The target is a four helix bundle protein from Cyanophyceae.

Target sequence: MGGTPKTALPPQDRAASLTDQIRRSSRSVCANLAEAWRKRRYKAAFVAKLNDCEAEAAETQVWLTFAVKCQYLTVEEVRELYGNYNQILSGLVKMIINPDNWLLD

Starting binder sequence: VNAKEKVQDYDDEFEELVERLGGDNASPPKQYMIDIIRLILEAAKRYIRLRDKKEKAERGESN

Predicted starting complex, target first:
Amino acid sequence: MGGTPKTALPPQDRAASLTDQIRRSSRSVCANLAEAWRKRRYKAAFVAKLNDCEAEAAETQVWLTFAVKCQYLTVEEVRELYGNYNQILSGLVKMIINPDNWLLD
Amino acid sequence: VNAKEKVQDYDDEFEELVERLGGDNASPPKQYMIDIIRLILEAAKRYIRLRDKKEKAERGESN
């Protein structure tokens, strides 16, 4: 779904496209977390799926900075959301660094 | 899909994801993942609500 939203669309359509990207990204991170949970008997598979989650969450933070730069939201509105994603990333990293706490057996 | 429906879809999806993690009997490691999922979905809902409010203002809707 990575078309060219910034150059081919009017400003309102670009804002809606970014909202759609955030919707898809959030669902994808959650689905990947559920998949990682089901892969807990294999450390490498568990960590690999968590790395995918981390990359997508970090990508979402980039889109939040775009929302500010494009004035779709104010700095104040995004600051809290960006901070929420820092918490999300921190939680993912904790599992990646110490996966044994989550593994089966 | 309007903002209200988009937000409702997230509440339904949260419940489904919790079931995929093995239902209500959450061990501490499972609860940790559920909390992350909740944080992700709540952040997405908040973004959607903020954009909806700003889009209404941009259209000159002062209902």

All structures and effects on binding described here are computed predictions, not measurements.

## Candidate 1: Y10D

Y10D is predicted to leave the stability of the complex unchanged. In binder helix 1, Y10 lies against target R23 and hydrogen bonds to its backbone and to target S26. Aspartate trades these hydrogen bonds for salt bridges with target R23 and R27, apparently an even exchange. The starting design remains the current lead.

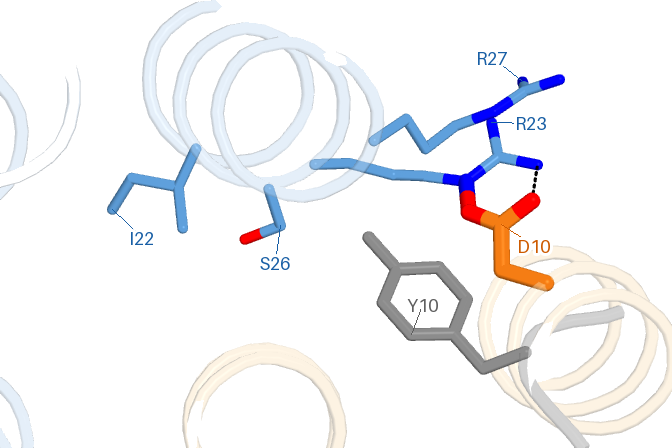
Y10D beside target I22, R23, S26 and R27, with the old side chain in gray, the new one in orange and target residues in blue. Each close-up shows one of several predicted models, with close polar atoms joined by dashes; the discussion ignores those that don't recur across predictions.

## Candidate 2: M33L

M33L, in binder helix 2, has no appreciable predicted effect and is not kept. Methionine reaches target L33, W37, F46 and M95, whereas the shorter, branched leucine retains only W37 and M95. Partial coverage of this hydrophobic patch seems sufficient.

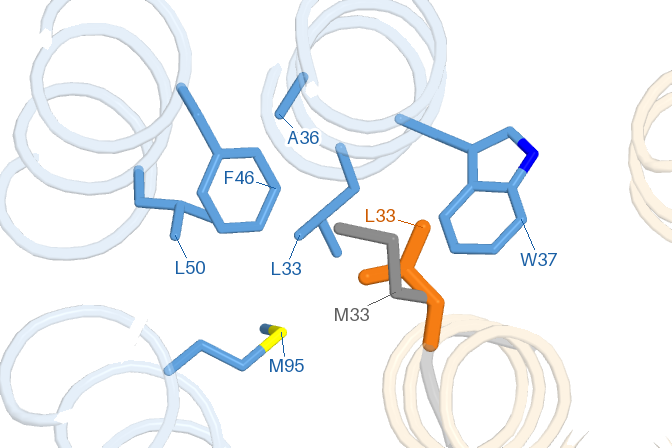
Binder M33L with target L33, W37, F46 and M95.

## Candidate 3: L39R+L50V

With L39R+L50V, predicted stability matches that of the current lead. Both sites are in helix 2. Binder R39 still touches target I88 and adds a hydrogen bond to Q87, while binder V50 meets target L73 as well as E77. Elsewhere, binder Y10 loses its hydrogen bond to the target R23 backbone, and binder Y47 loses contact with target A67. Gains and losses may cancel, and neither mutation is retained.

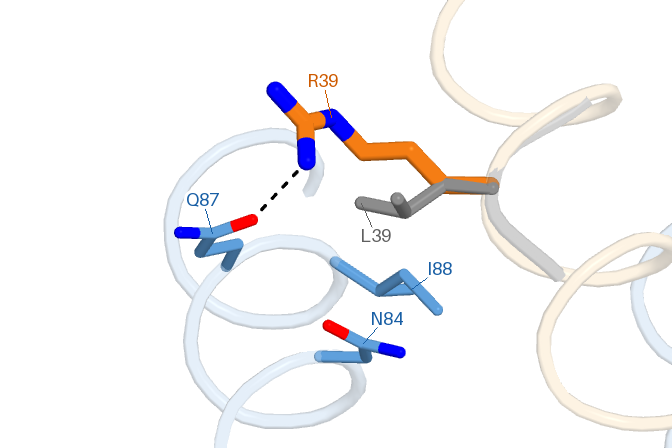
L39R near target N84, Q87 and I88.

## Candidate 4: L39A

L39A is predicted to neither stabilize nor destabilize the complex. Even alanine reaches target I88, and binder M33 picks up a contact with target W102. The extra bulk of leucine appears dispensable here, and the current lead stands.

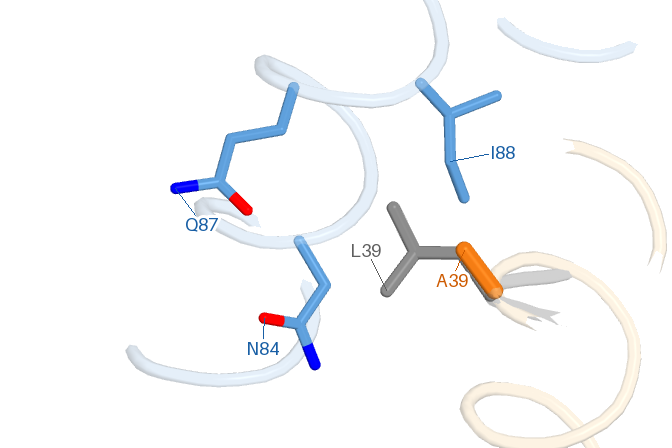
L39A facing target N84, Q87 and I88.

## Candidate 5: A43T

A43T is predicted to stabilize the complex. Alanine at this helix 2 position touches only target Y85. Threonine rests against target L81, N84 and Y85 and hydrogen bonds to N84, which binder L39 now also contacts. Carrying both a methyl and a hydroxyl group, threonine plausibly suits this partly hydrophobic, partly polar site. This candidate becomes the current lead.

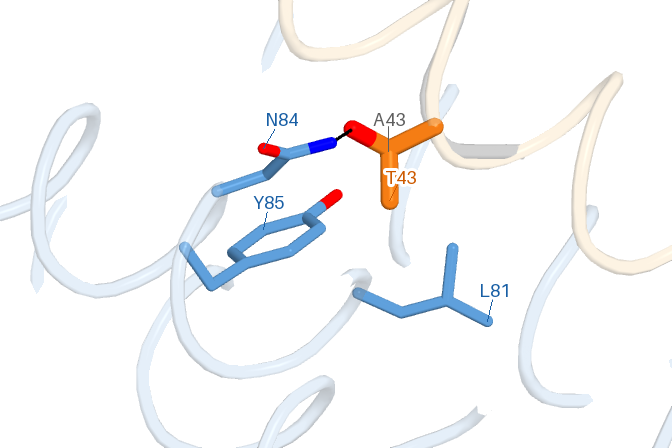
A43T with target L81, N84 and Y85.

## Candidate 6: I40V

Adding I40V makes no clear difference to predicted stability, so the current lead keeps isoleucine. From the middle of helix 2, either side chain sits against target S26, V29, C30 and I88. Valine is one carbon smaller but similarly branched and nonpolar, which probably explains the tolerance.

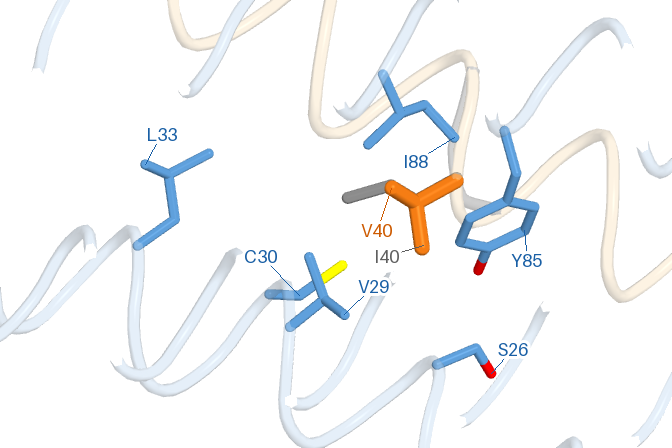
I40V against target S26, V29, C30 and I88.

## Candidate 7: K30A

The mutation K30A is predicted to stabilize the complex relative to the current lead. Near the start of helix 2, lysine and alanine both contact target W37. Binder L21 meanwhile loses its contact with target A34 and its backbone hydrogen bond to W37, so the contacts do not explain the gain. Alanine may favor the helix or spare the cost of confining a flexible, charged side chain. The current lead now carries K30A+A43T.

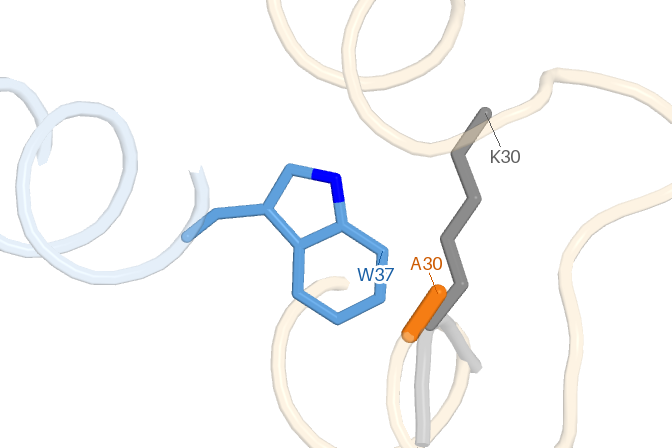
K30A beside target W37.

## Candidate 8: L21R+L41F

Together, L21R+L41F are predicted to destabilize the complex and are dropped. In helix 1, L21 rests on target W37, whereas arginine only grazes A34 and W37. In helix 2, F41 keeps the contact that leucine makes with target C30. Other contacts rearrange: binder P29, for example, gains target W37 but loses its backbone hydrogen bond to W102. Poorer hydrophobic cover at position 21 or crowding by phenylalanine could be responsible, but the two effects cannot be separated.

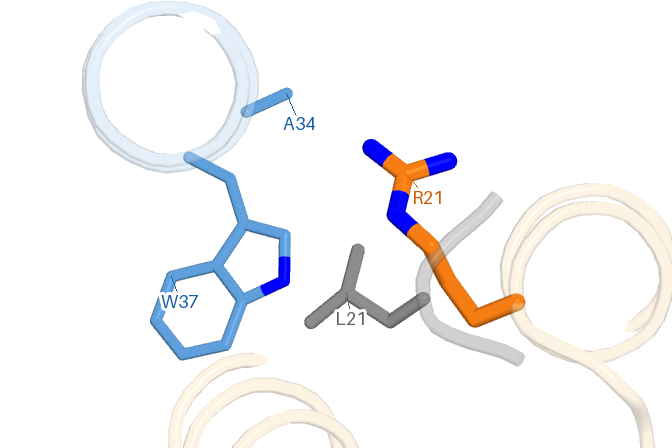
L21R near target A34 and W37.

## Candidate 9: E13L

E13L is neutral in the prediction and is not carried forward. In helix 1, E13 lies along target R27 and forms a salt bridge with it. Leucine scarcely reaches that arginine, and binder I36 also loses contact with target L33. The salt bridge seems to contribute little net stability, as is common for ion pairs that compete with water.

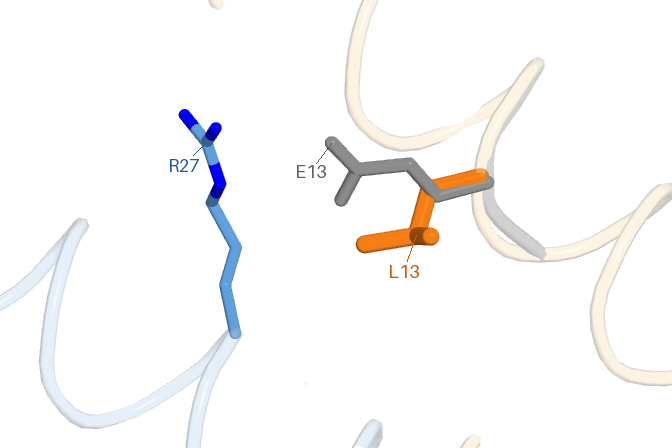
E13L opposite target R27.

## Candidate 10: S27K

S27K is predicted to destabilize the complex, so serine stays. This binder loop residue only brushes target W37, and lysine finds no consistent partner. Nearby, binder P29 gains contact with target W37, and binder M33 shifts from target W102 to F46. These changes give no clear cause, although serine may support a loop shape that positions the start of helix 2.

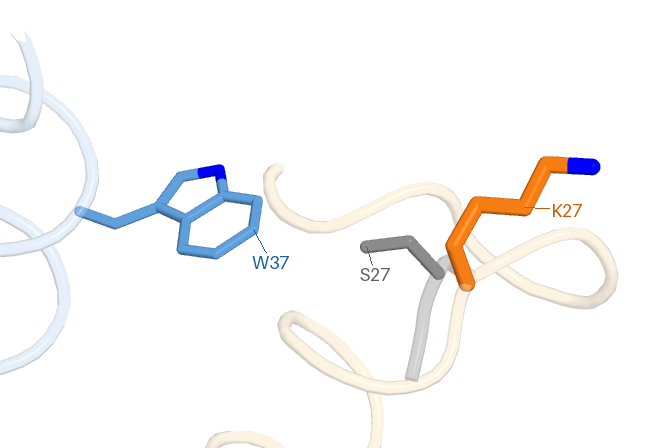
S27K with target W37.

## Candidate 11: M33L

On the K30A+A43T background, M33L again leaves predicted stability essentially as it is. Leucine keeps target W37 and M95 but gives up target L33 and W102, while binder P29 gains W37. As in candidate 2, a shorter hydrophobic side chain appears adequate. The current lead retains methionine.

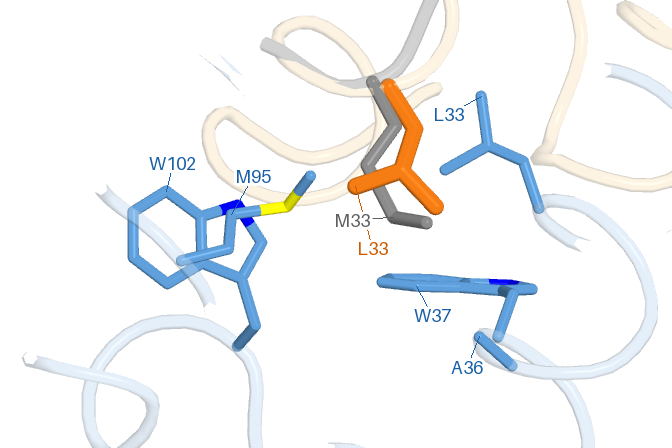
Binder M33L among target L33, W37, M95 and W102.

## Candidate 12: Y10F+K54A

The pair Y10F+K54A brings no predicted change in stability. Without the hydroxyl, binder F10 loses the hydrogen bond to target S26, but its ring meets R27 as well as R23. Late in helix 2, K54 contacts target Y72 and L73 and forms a salt bridge with E77, whereas alanine keeps only a marginal contact with Y72. Binder P29 gains target N101. Neither lost polar interaction looks essential, though compensation is possible, and the pair is set aside.

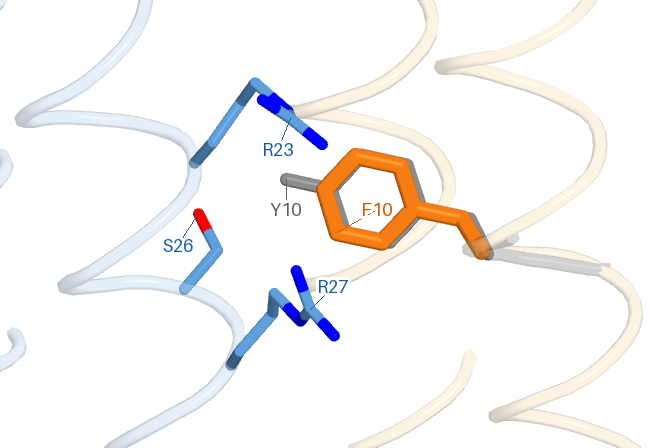
Y10F alongside target R23, S26 and R27.

## Candidate 13: L39F

With L39F, the complex is predicted to be about as stable as with the current lead. Phenylalanine touches the same target residues as leucine, N84, Q87 and I88, and binder L21 regains target A34. Along with the alanine and arginine variants, this suggests that position 39 is permissive. Leucine is retained.

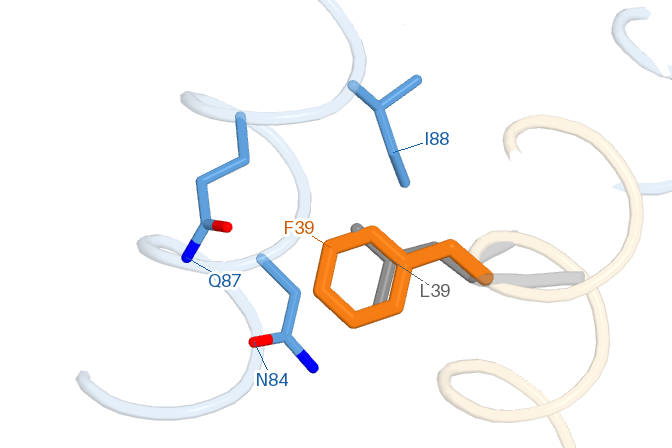
L39F against target N84, Q87 and I88.

## Candidate 14: R51F

R51F is predicted to destabilize the complex and is not adopted. In helix 2, R51 lies against target loop residues Y72 and L73 and hydrogen bonds to the Y72 backbone. Phenylalanine touches both and adds target A15, but cannot form that bond. Binder Y47 also loses target A67, and binder K54 loses target Y72. The missing hydrogen bond and disturbed neighbors probably outweigh the new contacts, including those gained in helix 1.

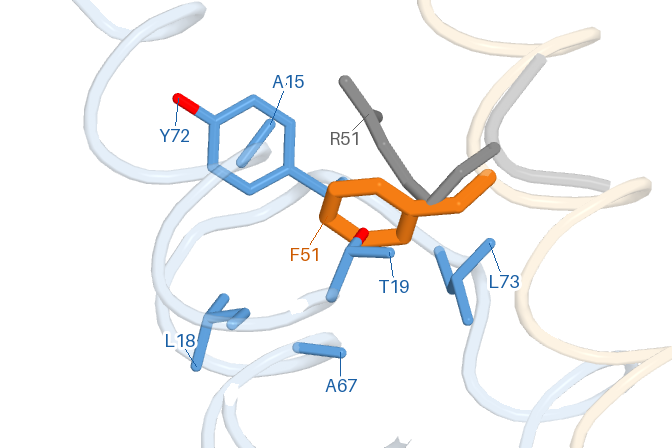
R51F with target A15, A67, Y72 and L73.

## Candidate 15: I37V+I40V

No shift in stability is predicted for I37V+I40V. In helix 2, V37 keeps target C30 but no longer reaches target L33, while V40 preserves the contacts of isoleucine. Binder Y10 gains a hydrogen bond to target R23, and binder L17 and M33 gain target C30 and F46, respectively. These adjustments may offset the smaller side chains. The current lead is unchanged.

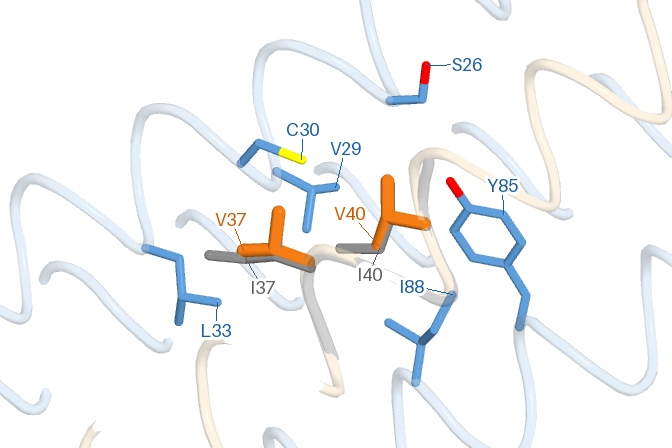
I37V+I40V facing target S26, V29, C30, L33 and I88.

## Candidate 16: K54N

K54N has little predicted effect on the complex and is not kept. Lysine's packing against target Y72 and L73 and its salt bridge with E77 give way to hydrogen bonds with E77 and the Y72 backbone. A short, neutral amide seems to serve this site equally well.

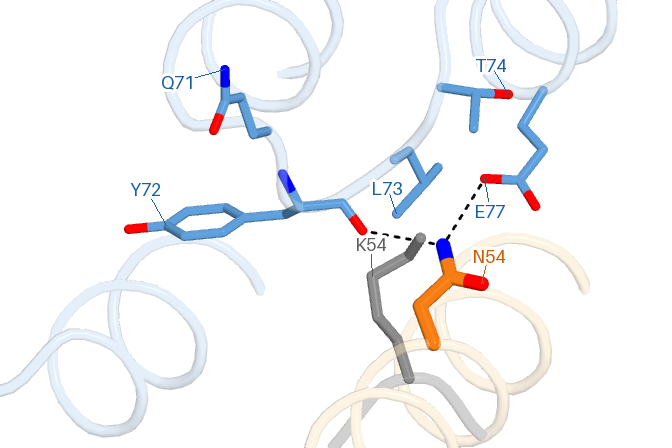
K54N near target Y72, L73 and E77.

## Candidate 17: V1M+I40V

V1M+I40V is predicted to stabilize the complex, and both mutations enter the current lead. At the binder's N terminus, valine has no persistent target contact, and methionine only skims target R23. Binder V40 keeps target S26, V29, C30 and I88, and binder L17 gains C30. The neutral result for I40V in candidate 6 hints at a role for methionine or for the combination, but V1M is never tested alone, and these small contact changes do not readily explain the gain.

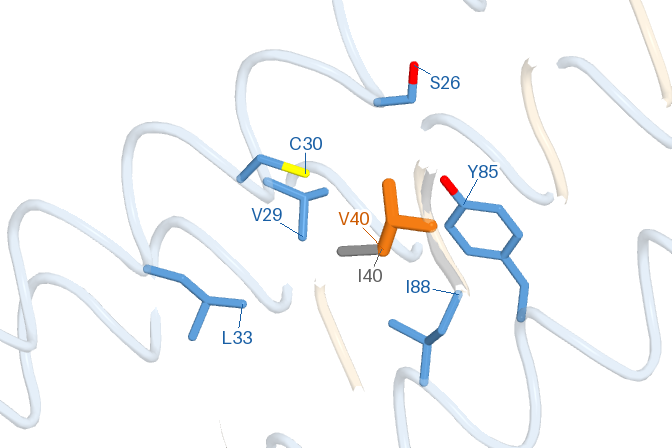
I40V beside target S26, V29, C30 and I88.

## Candidate 18: K54R

Predicted stability holds steady with K54R, which is not retained. Arginine contacts target Y72 but lacks lysine's contact with L73 and salt bridge with E77. Preserving the charge thus does not preserve the ion pair, and its loss again appears to cost little.

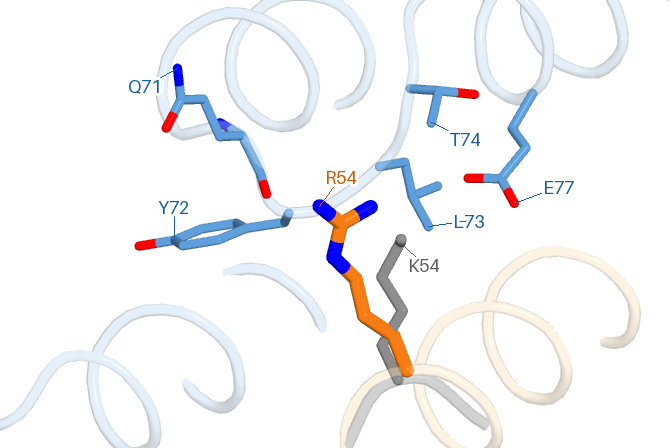
K54R with target Y72, L73 and E77.

## Final design and target preferences

The best design is candidate 17, which carries V1M+K30A+I40V+A43T. Together, these mutations are predicted to stabilize the complex greatly relative to the starting design.

Final binder sequence: MNAKEKVQDYDDEFEELVERLGGDNASPPAQYMIDIIRLVLETAKRYIRLRDKKEKAERGESN

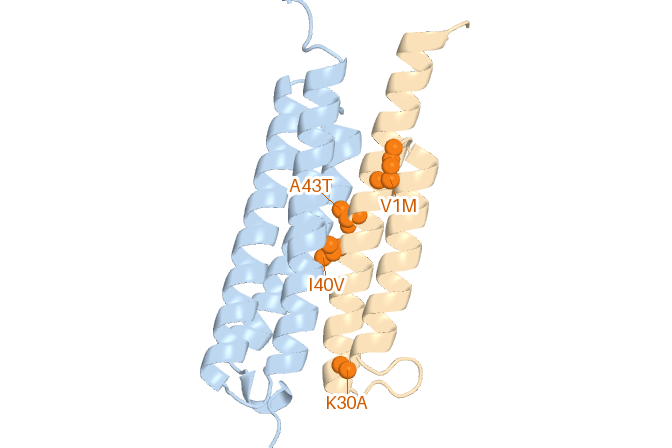
The whole final complex, with the target in pale blue, the binder in pale orange and side chains that differ from the start as orange spheres.

The predictions favor an interface carried mainly by a largely hydrophobic face of binder helix 2. At one end, binder P29, A30, Y32 and M33 cover the patch around target W37, M95 and W102. In the middle, binder I36, I37, V40 and L41 supply aliphatic packing around target C30, L33 and I88. Further along, the ring of binder Y47 sits among target T19, I22, L64, A67, L73 and L81. The roles of binder P29, Y32, I36 and Y47 are inferred from contacts alone.

On the binder, the favored side chains are a threonine at 43 that both packs and hydrogen bonds, a small alanine at 30, and an arginine at 51 that reaches the target Y72 backbone. Methionine at 1 and valine at 40 are favored as a pair. Position 33 accepts methionine or leucine, and positions 10, 13, 39 and 54 tolerate quite different side chains, so an added or lost polar contact there says little about predicted stability. The predictions argue against phenylalanine at 51, lysine at loop position 27, and arginine at 21 combined with phenylalanine at 41.